Student: The target is a DUF7253 domain-containing protein from an unclassified Caudoviricetes phage: MRYIGEIGFAETRETSPGIWQEVITPRRYRGTVRTASRRYNDGDYVNGSLKTNAVISIVGDDYAFKYLFAIRWCMWMNTLWTVAYVDVKRPRIELTLGDRYNVQNGG

The starting design is a nanobody, numbered sequentially along its chain: QVQLVESGGGLVQPGRSLRLSCAASGYTGKNYLGAWYRQAPGKQRELVASILSDGGAYYADSVKGRFTISRDNGKNTVYLQMNSLKPEDTAVYYCNVQVRAYWGQGTQVTVSS

Backbone model:
Amino acid sequence: MRYIGEIGFAETRETSPGIWQEVITPRRYRGTVRTASRRYNDGDYVNGSLKTNAVISIVGDDYAFKYLFAIRWCMWMNTLWTVAYVDVKRPRIELTLGDRYNVQNGG
Amino acid sequence: QVQLVESGGGLVQPGRSLRLSCAASGYTGKNYLGAWYRQAPGKQRELVASILSDGGAYYADSVKGRFTISRDNGKNTVYLQMNSLKPEDTAVYYCNVQVRAYWGQGTQVTVSS
């Protein structure tokens, strides 16, 4: 199945003099998506957590290869997901999605 | 649980070399990704070098040509060879594996006359 979506990369910016904070910059990528088989009952809403078995294979660019350790989320099914595991198979980057990404704020 | 131990830092004169090691215990993955970051006092933590599962390596412009990242998958260890050290390389150096960041104590590198 075709994938077109955004991947959130962390950048650190000086938001006030002497104060550095992480800002997420989305970047758009294309590729394919596949669903891994489930082996146990993990599709339930446990404590409000939605689950996915998706593996996203994007066509990487120089930025993605250089900054893949800065990935915080991958958009899939109109939802932001953490990335549990990454494998590099040039020109592709395979992203195994983890739990739903939760945006944290100051309080 | 993955545990990371950085080592190999120290105080050296400009132009000298150091080799940093990052031993990852508890990691069982086949496709070992590794990265080194550094943080100087009052500055943000920055990416220094990374090595990807296919062996591709990436470097910050400020260290390109002087630093070399490598790995030994048999020992779950990532190395950073730092040559031609400069005072601006003074920082605490941290390693990371895969996209999940585990931040240990780091290893101090001080480059001073």
């Amino acid at each position: 199945m075709r994938y077109i979506g955004e991947i959130g990369f962390a950048e650190t910016r000086e938001t006030s003099p002497g104060i550095w904070q992480e800002v997420i910059t989305p970047r758009r990528y294309r590729g394919t998506v596949r669903t891994a088989s489930r082996r146990y009952n993990d599709g339930d809403y446990v404590n409000g957590s939605l689950k996915t078995n998706a593996v996203i294979s994007i066509v990487g660019d120089d930025y993605a290869f250089k900054y893949l350790f800065a990935i915080r989320w991958c958009m899939w099914m109109n939802t932001l997901w953490t990335v549990a595991y990454v494998d590099v198979k040039r020109p592709r980057i395979e992203l195994t999605l983890g739990d739903r990404y939760n945006v944290q704020n100051g309080g | 649980q993955v545990q990371l131990v950085e080592s190999g830092g120290g105080l050296v004169q400009p132009g000298r070399s150091l080799r940093l090691s990052c031993a990852a215990s508890g990691y069982t993955g086949k496709n070992y990704l590794g990265a080194w970051y550094r943080q100087a006092p009052g500055k943000q933590r920055e990416l220094v070098a990374s090595i990807l599962s296919d062996g591709g390596a990436y470097y910050a412009d400020s260290v390109k040509g002087r630093f070399t990242i490598s790995r030994d998958n048999g020992k779950n260890t990532v190395y950073l060879q730092m040559n031609s050290l400069k005072p601006e390389d003074t920082a605490v150096y941290y390693c990371n594996v895969q996209v999940r960041a585990y931040w240990g104590q780091g290893t101090q590198v001080t480059v001073s006359s």

How does it sit?

Tutor: Its Leu33 and Ala35 in CDR1 and Ser50 in CDR2 surround the target's helical Phe69. Binder Leu52 and Tyr58 rest on target Phe65, and binder Asp54 forms a salt bridge with target Arg90. All three CDRs reach the target strand from Tyr85 to Val88, while framework Gln44 lies against target Thr12 and Trp20. Every structure and effect on binding here is computed rather than measured.

Student: What does L33N+S53N do? Leu33 lies against target Phe69 and Val86, and Ser53 in CDR2 hydrogen-bonds to target Asp87 and the Val88 backbone.

Tutor: Predicted binding is improved, making this the working design. Asn33 touches target Leu68 and Phe69 and bonds to the Val86 backbone. Asn53 keeps both of serine's bonds and also rests on Val88, though binder Asn31 lets go of Asp87. Amides probably suit the strand's exposed backbone, but neither change can be credited alone.

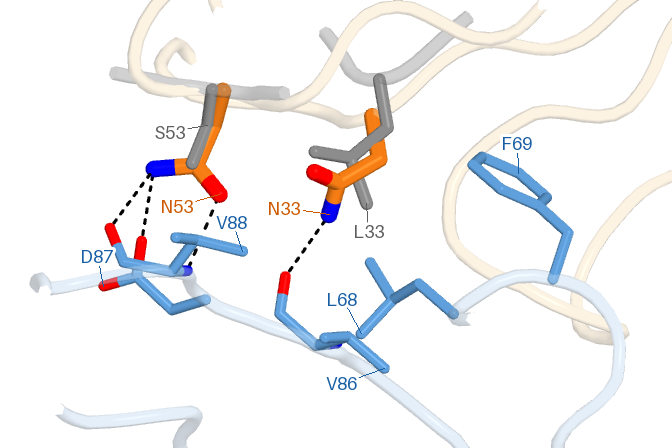
L33N+S53N beside target Leu68, Phe69 and Val86 to Val88, with old side chains gray, new ones orange and target residues blue. Dashes in these pictures mark polar contacts in a single prediction; the text follows the consensus of the predictions, so the two can differ.

Student: And Y27V? That CDR1 tyrosine only grazes target Tyr85.

Tutor: Predicted binding is essentially unchanged, so the working design stays. Val27 finds no lasting contact, and binder Asn33 slips off target Leu68. The ring apparently contributes little.

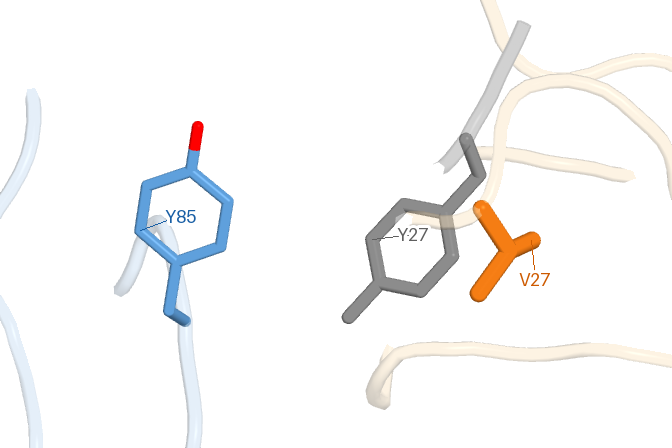
Y27V near target Tyr85.

Student: In CDR3, Arg100 just brushes target Ile71 and Arg72. What about R100N?

Tutor: It brings a predicted gain and joins the working design. Asn100 hydrogen-bonds to the backbone of target Phe69. Binder Asn31 gains bonds to target Tyr85 and Asp87, while Asn33 leaves target Leu68. A short amide seems to fit this backbone site, and removing a positive charge near Arg72 may also help.

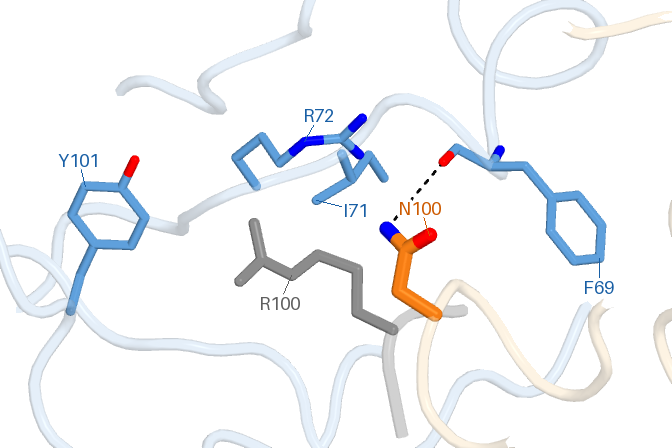
R100N with target Phe69, Ile71 and Arg72.

Student: Suppose N100V then replaces that asparagine, the partner of the target's Phe69 backbone.

Tutor: Predicted affinity falls, and Asn100 stays. Valine only skims target Val83, and binder Asn31 loses its bonds to Tyr85. The likely cost is that valine's side chain cannot hydrogen-bond.

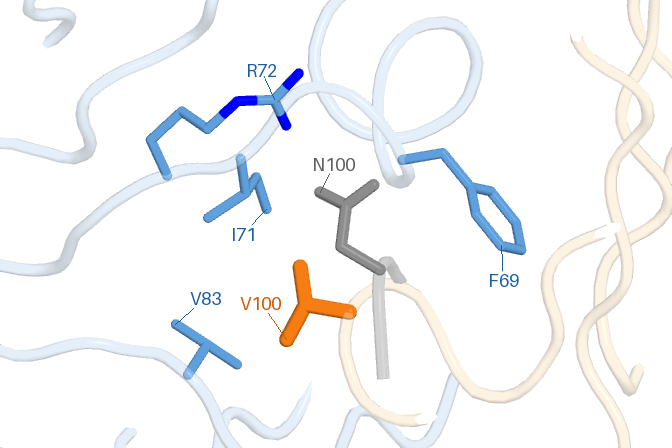
N100V among target Phe69, Ile71, Arg72 and Val83.

Student: How about N31D+N33P+N53S+Y58F? The asparagines bond along the target's Tyr85 to Val88 strand, while Tyr58 in CDR2 rests on target Phe65 and Lys66 and bonds to Arg90.

Tutor: The predicted loss is large, and no reliable binding arrangement emerges. Proline and phenylalanine remove hydrogen-bonding groups, and Asp31 could repel target Asp87, but these possibilities cannot be separated.

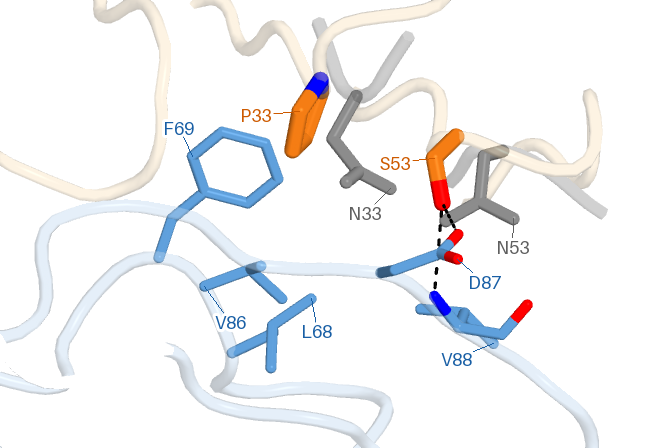
N33P and N53S by target Leu68, Phe69 and Val86 to Val88.

Student: What happens with Y27I+G34A+G56V+N96V? Tyr27, Gly34 and Gly56 make only glancing contact with target Tyr85, Phe69 and Arg90, respectively. Asn96 in CDR3 lies against Phe69.

Tutor: Predicted affinity rises, and all four changes enter the working design. Val56 in CDR2 now leans on target Arg90, and Val96 offers Phe69 a nonpolar surface. Ala34 remains marginal and Ile27 has no stable partner. Binder Asn33 regains target Leu68, while Asn31 loses its bonds, so those seem dispensable. Better hydrophobic packing is a plausible reason, though the credit belongs to the group.

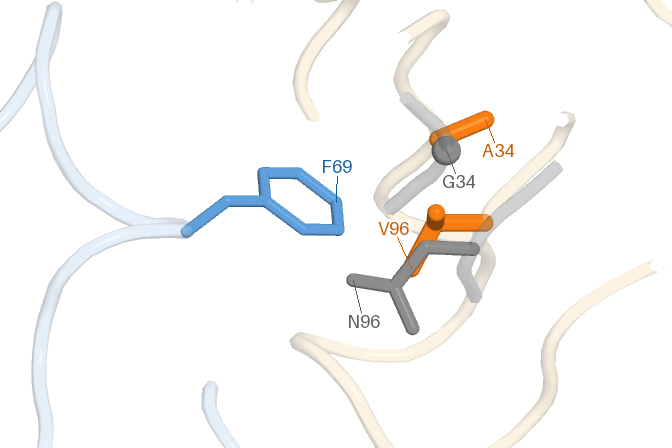
N96V and G34A around target Phe69.

Student: Ser50 touches target Phe69, and Val99 in CDR3 sits against target Leu68, Phe69 and Val86. How does S50Q+V99E fare?

Tutor: Predicted binding is reduced, so the working design stands. Gln50 keeps Phe69 and adds bonds to the backbone of target Phe65 and Lys66, but Glu99 only brushes the target. Putting a charge on a hydrophobic patch probably costs more than those bonds return.

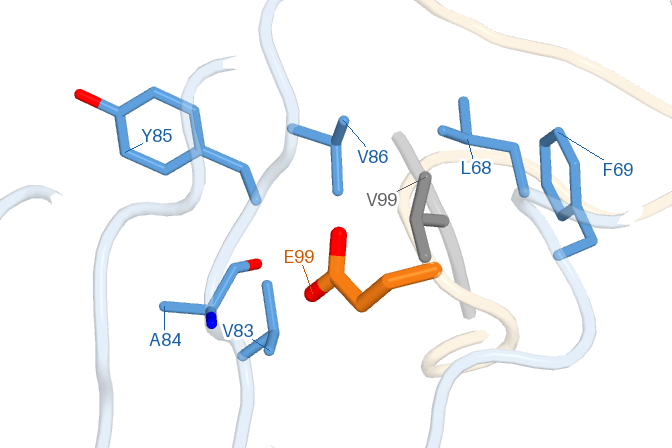
V99E near target Leu68, Phe69 and Val83 to Val86.

Student: What if V96Y puts a ring where valine meets target Phe69?

Tutor: That gives a predicted loss. Tyr96 still touches Phe69, but binder Tyr37 and Val99 lose it, and Asn100 loses its backbone bond. The larger side chain seems to crowd its neighbors away.

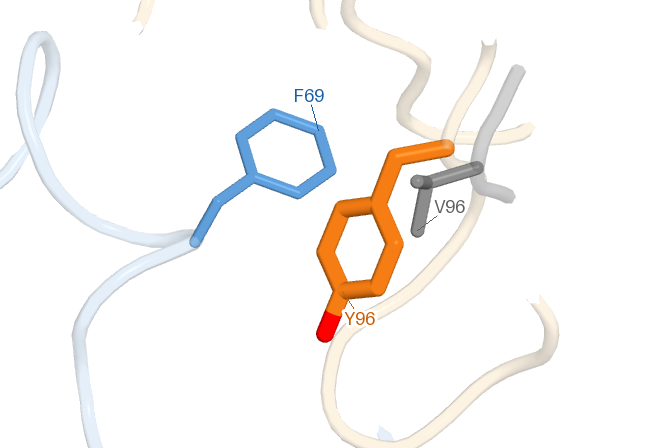
V96Y beside target Phe69.

Student: Consider I27Y+G29V+N33P+A57T. Of the old residues, only Asn33 holds the target, touching Leu68 and Phe69 and bonding to the Val86 backbone.

Tutor: Predicted affinity drops. Pro33 keeps the packing without the bond, and the other three remain out of steady contact. Binder Tyr59 and Gln98 gain bonds to target Lys66 and Val86, while Leu52 leaves target Leu68. Losing the Asn33 bond may matter, as may altered loop shape.

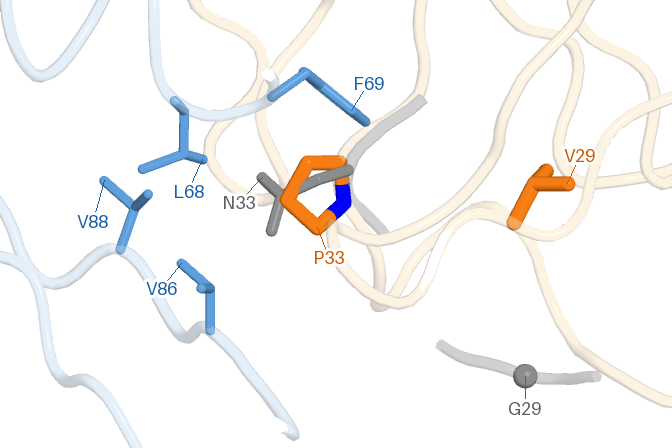
N33P and G29V with target Leu68, Phe69, Val86 and Val88.

Student: And Y58M+V99F? Tyr58 spans target Phe65, Lys66 and Arg90, and Val99 covers target Leu68, Phe69 and Val86.

Tutor: Predicted binding is sharply reduced. Phe99 retains valine's partners, but Met58 merely grazes Arg90. Binder Leu52 also loses Phe65, and Gln44 loses target Thr12. The missing tyrosine is a likely cause, though extra bulk at 99 could contribute.

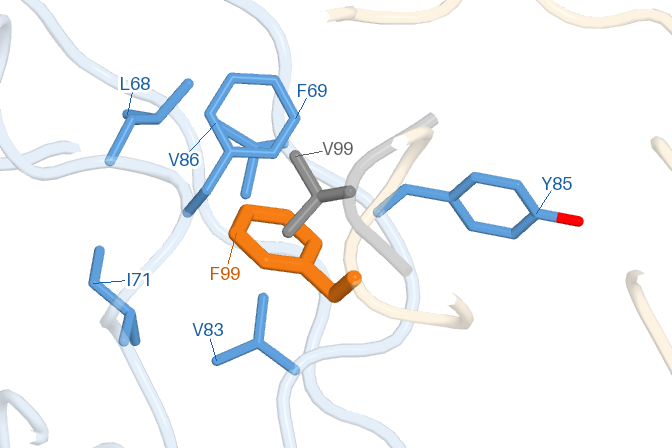
V99F among target Leu68, Phe69, Ile71, Val83, Tyr85 and Val86.

Student: What does Y58V do alone to that link with target Phe65, Lys66 and Arg90?

Tutor: Predicted affinity falls. Val58 reaches only Lys66, and binder Leu52 loses target Phe65 and Leu68. This suggests that tyrosine supplies both a broad ring for the helix and a hydroxyl for Arg90, while steadying Leu52.

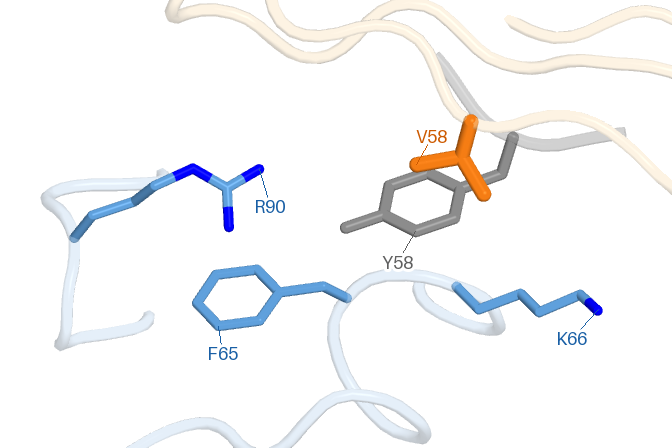
Y58V by target Phe65, Lys66 and Arg90.

Student: How does D54E+Y58W+Q98I+V99I compare? Asp54 and Tyr58 both engage target Arg90, Gln98 skims target Phe69 and Tyr85, and Val99 sits on the Leu68, Phe69 and Val86 patch.

Tutor: It shows a large predicted loss, with no trustworthy model of the complex. Glutamate, tryptophan and Ile99 each enlarge a contacting side chain, which may strain the fit, but no contacts are available to check that.

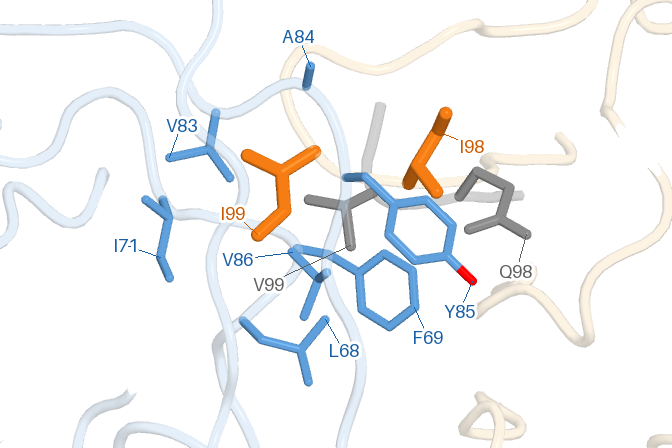
V99I and Q98I near target Leu68, Phe69 and Val83 to Val86.

Student: Asn33 bonds to the target's Val86 backbone, and Asn53 to Asp87 and the Val88 backbone. What about N33D+N53Y?

Tutor: Predicted affinity falls steeply. Asp33 keeps its packing, but the three strand bonds vanish. Tyr53 instead lies along target Val88, Lys89 and Arg90, bonding to the Arg90 backbone. Binder Leu52 loses Leu68 and Val88, and Asn100 loses its bond. Aspartate lacks the amide's hydrogen donor, and tyrosine is probably too long to stand in for asparagine.

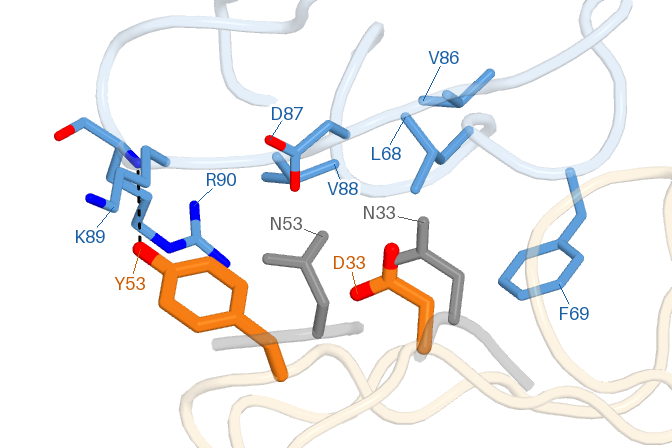
N53Y and N33D with target Leu68, Phe69 and Val86 to Arg90.

Student: Ala35 and Val96 both touch target Phe69. What comes of A35F+V96Y?

Tutor: A large predicted loss. Phe35 contacts Phe69, but Tyr96 has no settled partner. Binder Leu47 gains Phe69 while Asn33 and Ser50 lose it, and Val99 leaves target Leu68. Two added rings probably overfill the space that receives Phe69.

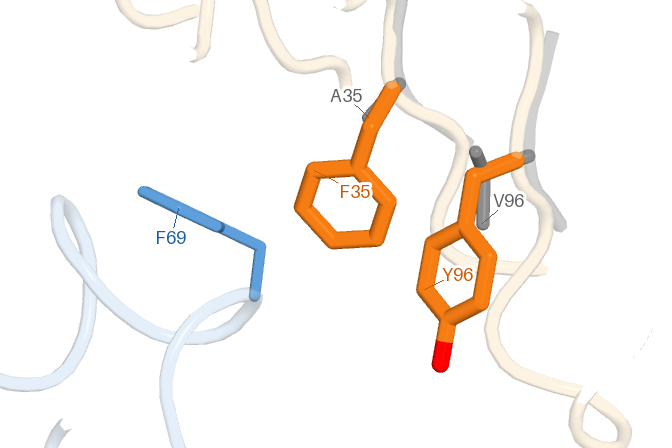
A35F and V96Y around target Phe69.

Student: And A34V+L52R+Y58F+V96I? Ala34 grazes target Phe69 and Val96 rests on it. Leu52 sits among target Phe65, Leu68 and Val88, and Tyr58 bonds to Arg90.

Tutor: Predicted binding is greatly reduced, and no dependable placement results. Arg52 would bring a charge into a hydrophobic site near target Lys66 and Arg90, and Phe58 lacks the hydroxyl. Both are suspects, but neither is tested alone.

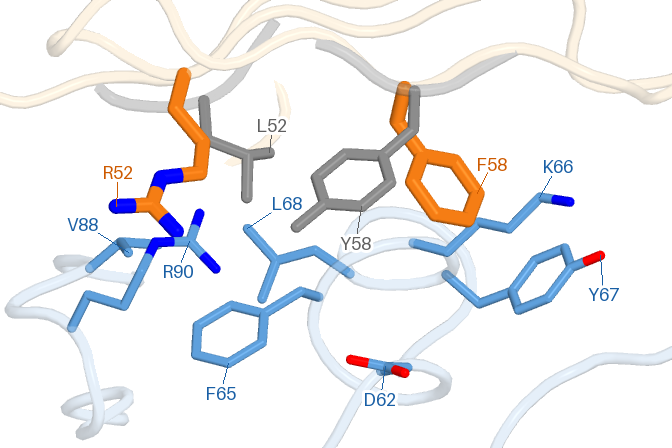
L52R and Y58F, overlaid on the working design's pose, near target Phe65, Lys66, Leu68, Val88 and Arg90.

Student: In CDR2, Ser50 touches target Phe69, Asn53 bonds to the target strand, and Asp54 and Val56 hold target Arg90. What does S50Y+N53I+D54G+V56Y do?

Tutor: Predicted affinity drops a long way, and the binder shifts. Tyr50 bonds to the target's Phe65 backbone and Tyr56 to Arg90, but Ile53 only rests on Tyr85 and Gly54 has no partner. The new contacts seem a poor trade for the strand bonds and salt bridge.

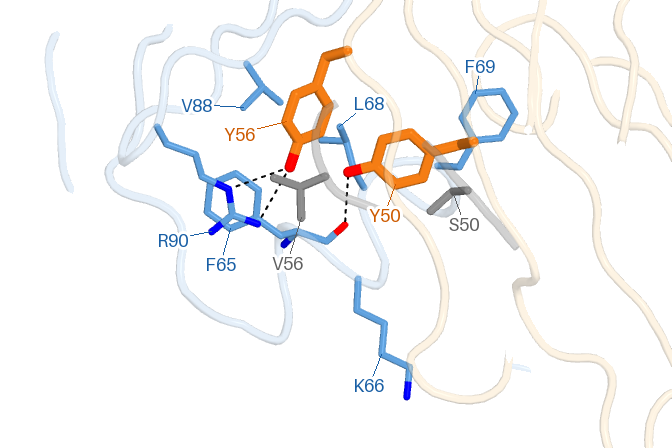
S50Y and V56Y among target Phe65, Leu68, Phe69, Val88 and Arg90.

Student: What about A35P+V97I? Ala35 lies against target Phe69, which Val97 in CDR3 just brushes.

Tutor: Here the predicted loss is large. Pro35 keeps Phe69 and binder Leu52 gains it, but Tyr37, Val96 and Val99 all lose it, and Ile97 makes no lasting contact. Proline may distort the binder strand supporting this pocket.

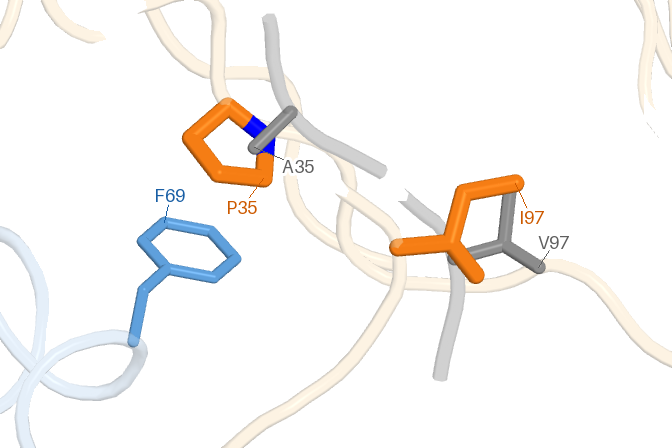
A35P and V97I beside target Phe69.

Student: And I27Y+G29V+N33P+V96N? Ile27 and Gly29 have no stable partners, Asn33 bonds to the target's Val86 backbone, and Val96 touches target Phe69.

Tutor: Predicted binding is heavily reduced. Pro33 and Asn96 keep their packing, but the bond from 33 disappears, and binder Gln98 bonds to Val86 instead. This fares worse than the similar candidate with A57T in place of V96N, hinting that position 96 prefers valine to a polar residue. The contacts alone don't explain the gap.

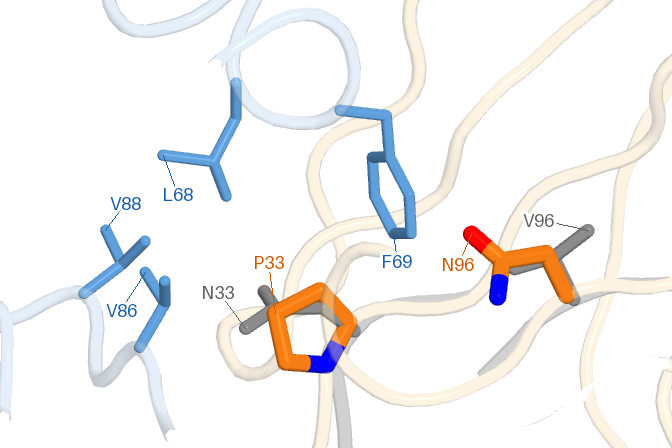
N33P and V96N with target Leu68, Phe69, Val86 and Val88.

Student: Which design comes out best overall?

Tutor: The one carrying Y27I+L33N+G34A+S53N+G56V+N96V+R100N. Its predicted binding is far better than the starting design's, and its modelled interface is moderately confident: QVQLVESGGGLVQPGRSLRLSCAASGITGKNYNAAWYRQAPGKQRELVASILNDGVAYYADSVKGRFTISRDNGKNTVYLQMNSLKPEDTAVYYCVVQVNAYWGQGTQVTVSS

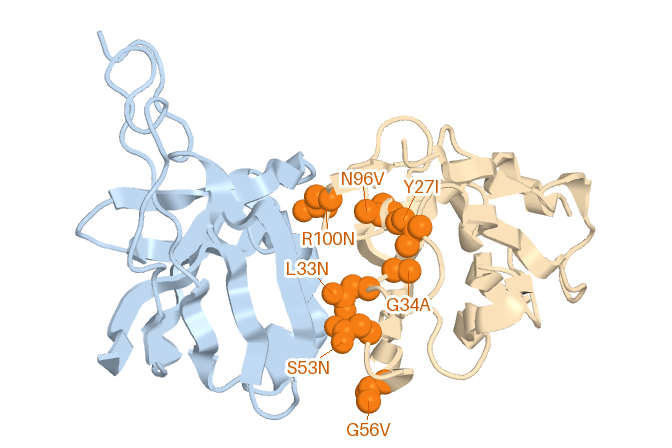
The final complex, with the target pale blue, the binder pale orange and side chains that differ from the start as orange spheres.

Student: So what does this target want from a binder?

Tutor: The predictions favor a close-fitting pocket for target Phe69, lined by binder Ala35, Tyr37, Ser50, Val96 and Val99, with Leu52 covering target Phe65, Leu68 and Val88. Around that core they favor short amides that reach the target's backbone: Asn33 to Val86, Asn53 to Val88 and Asn100 to Phe69. Binder Asp54, Val56 and Tyr58 supply charge, packing and a hydroxyl for target Arg90, while framework Asp61 pairs with target Lys66. Position 27 seems to matter little.

They disfavor tyrosine at 96, valine at 100 and giving up Tyr58. With less certainty, because the changes come in groups, they also argue against charges at 52 or 99, proline at 33 or 35, and bulky residues at 35 or 53.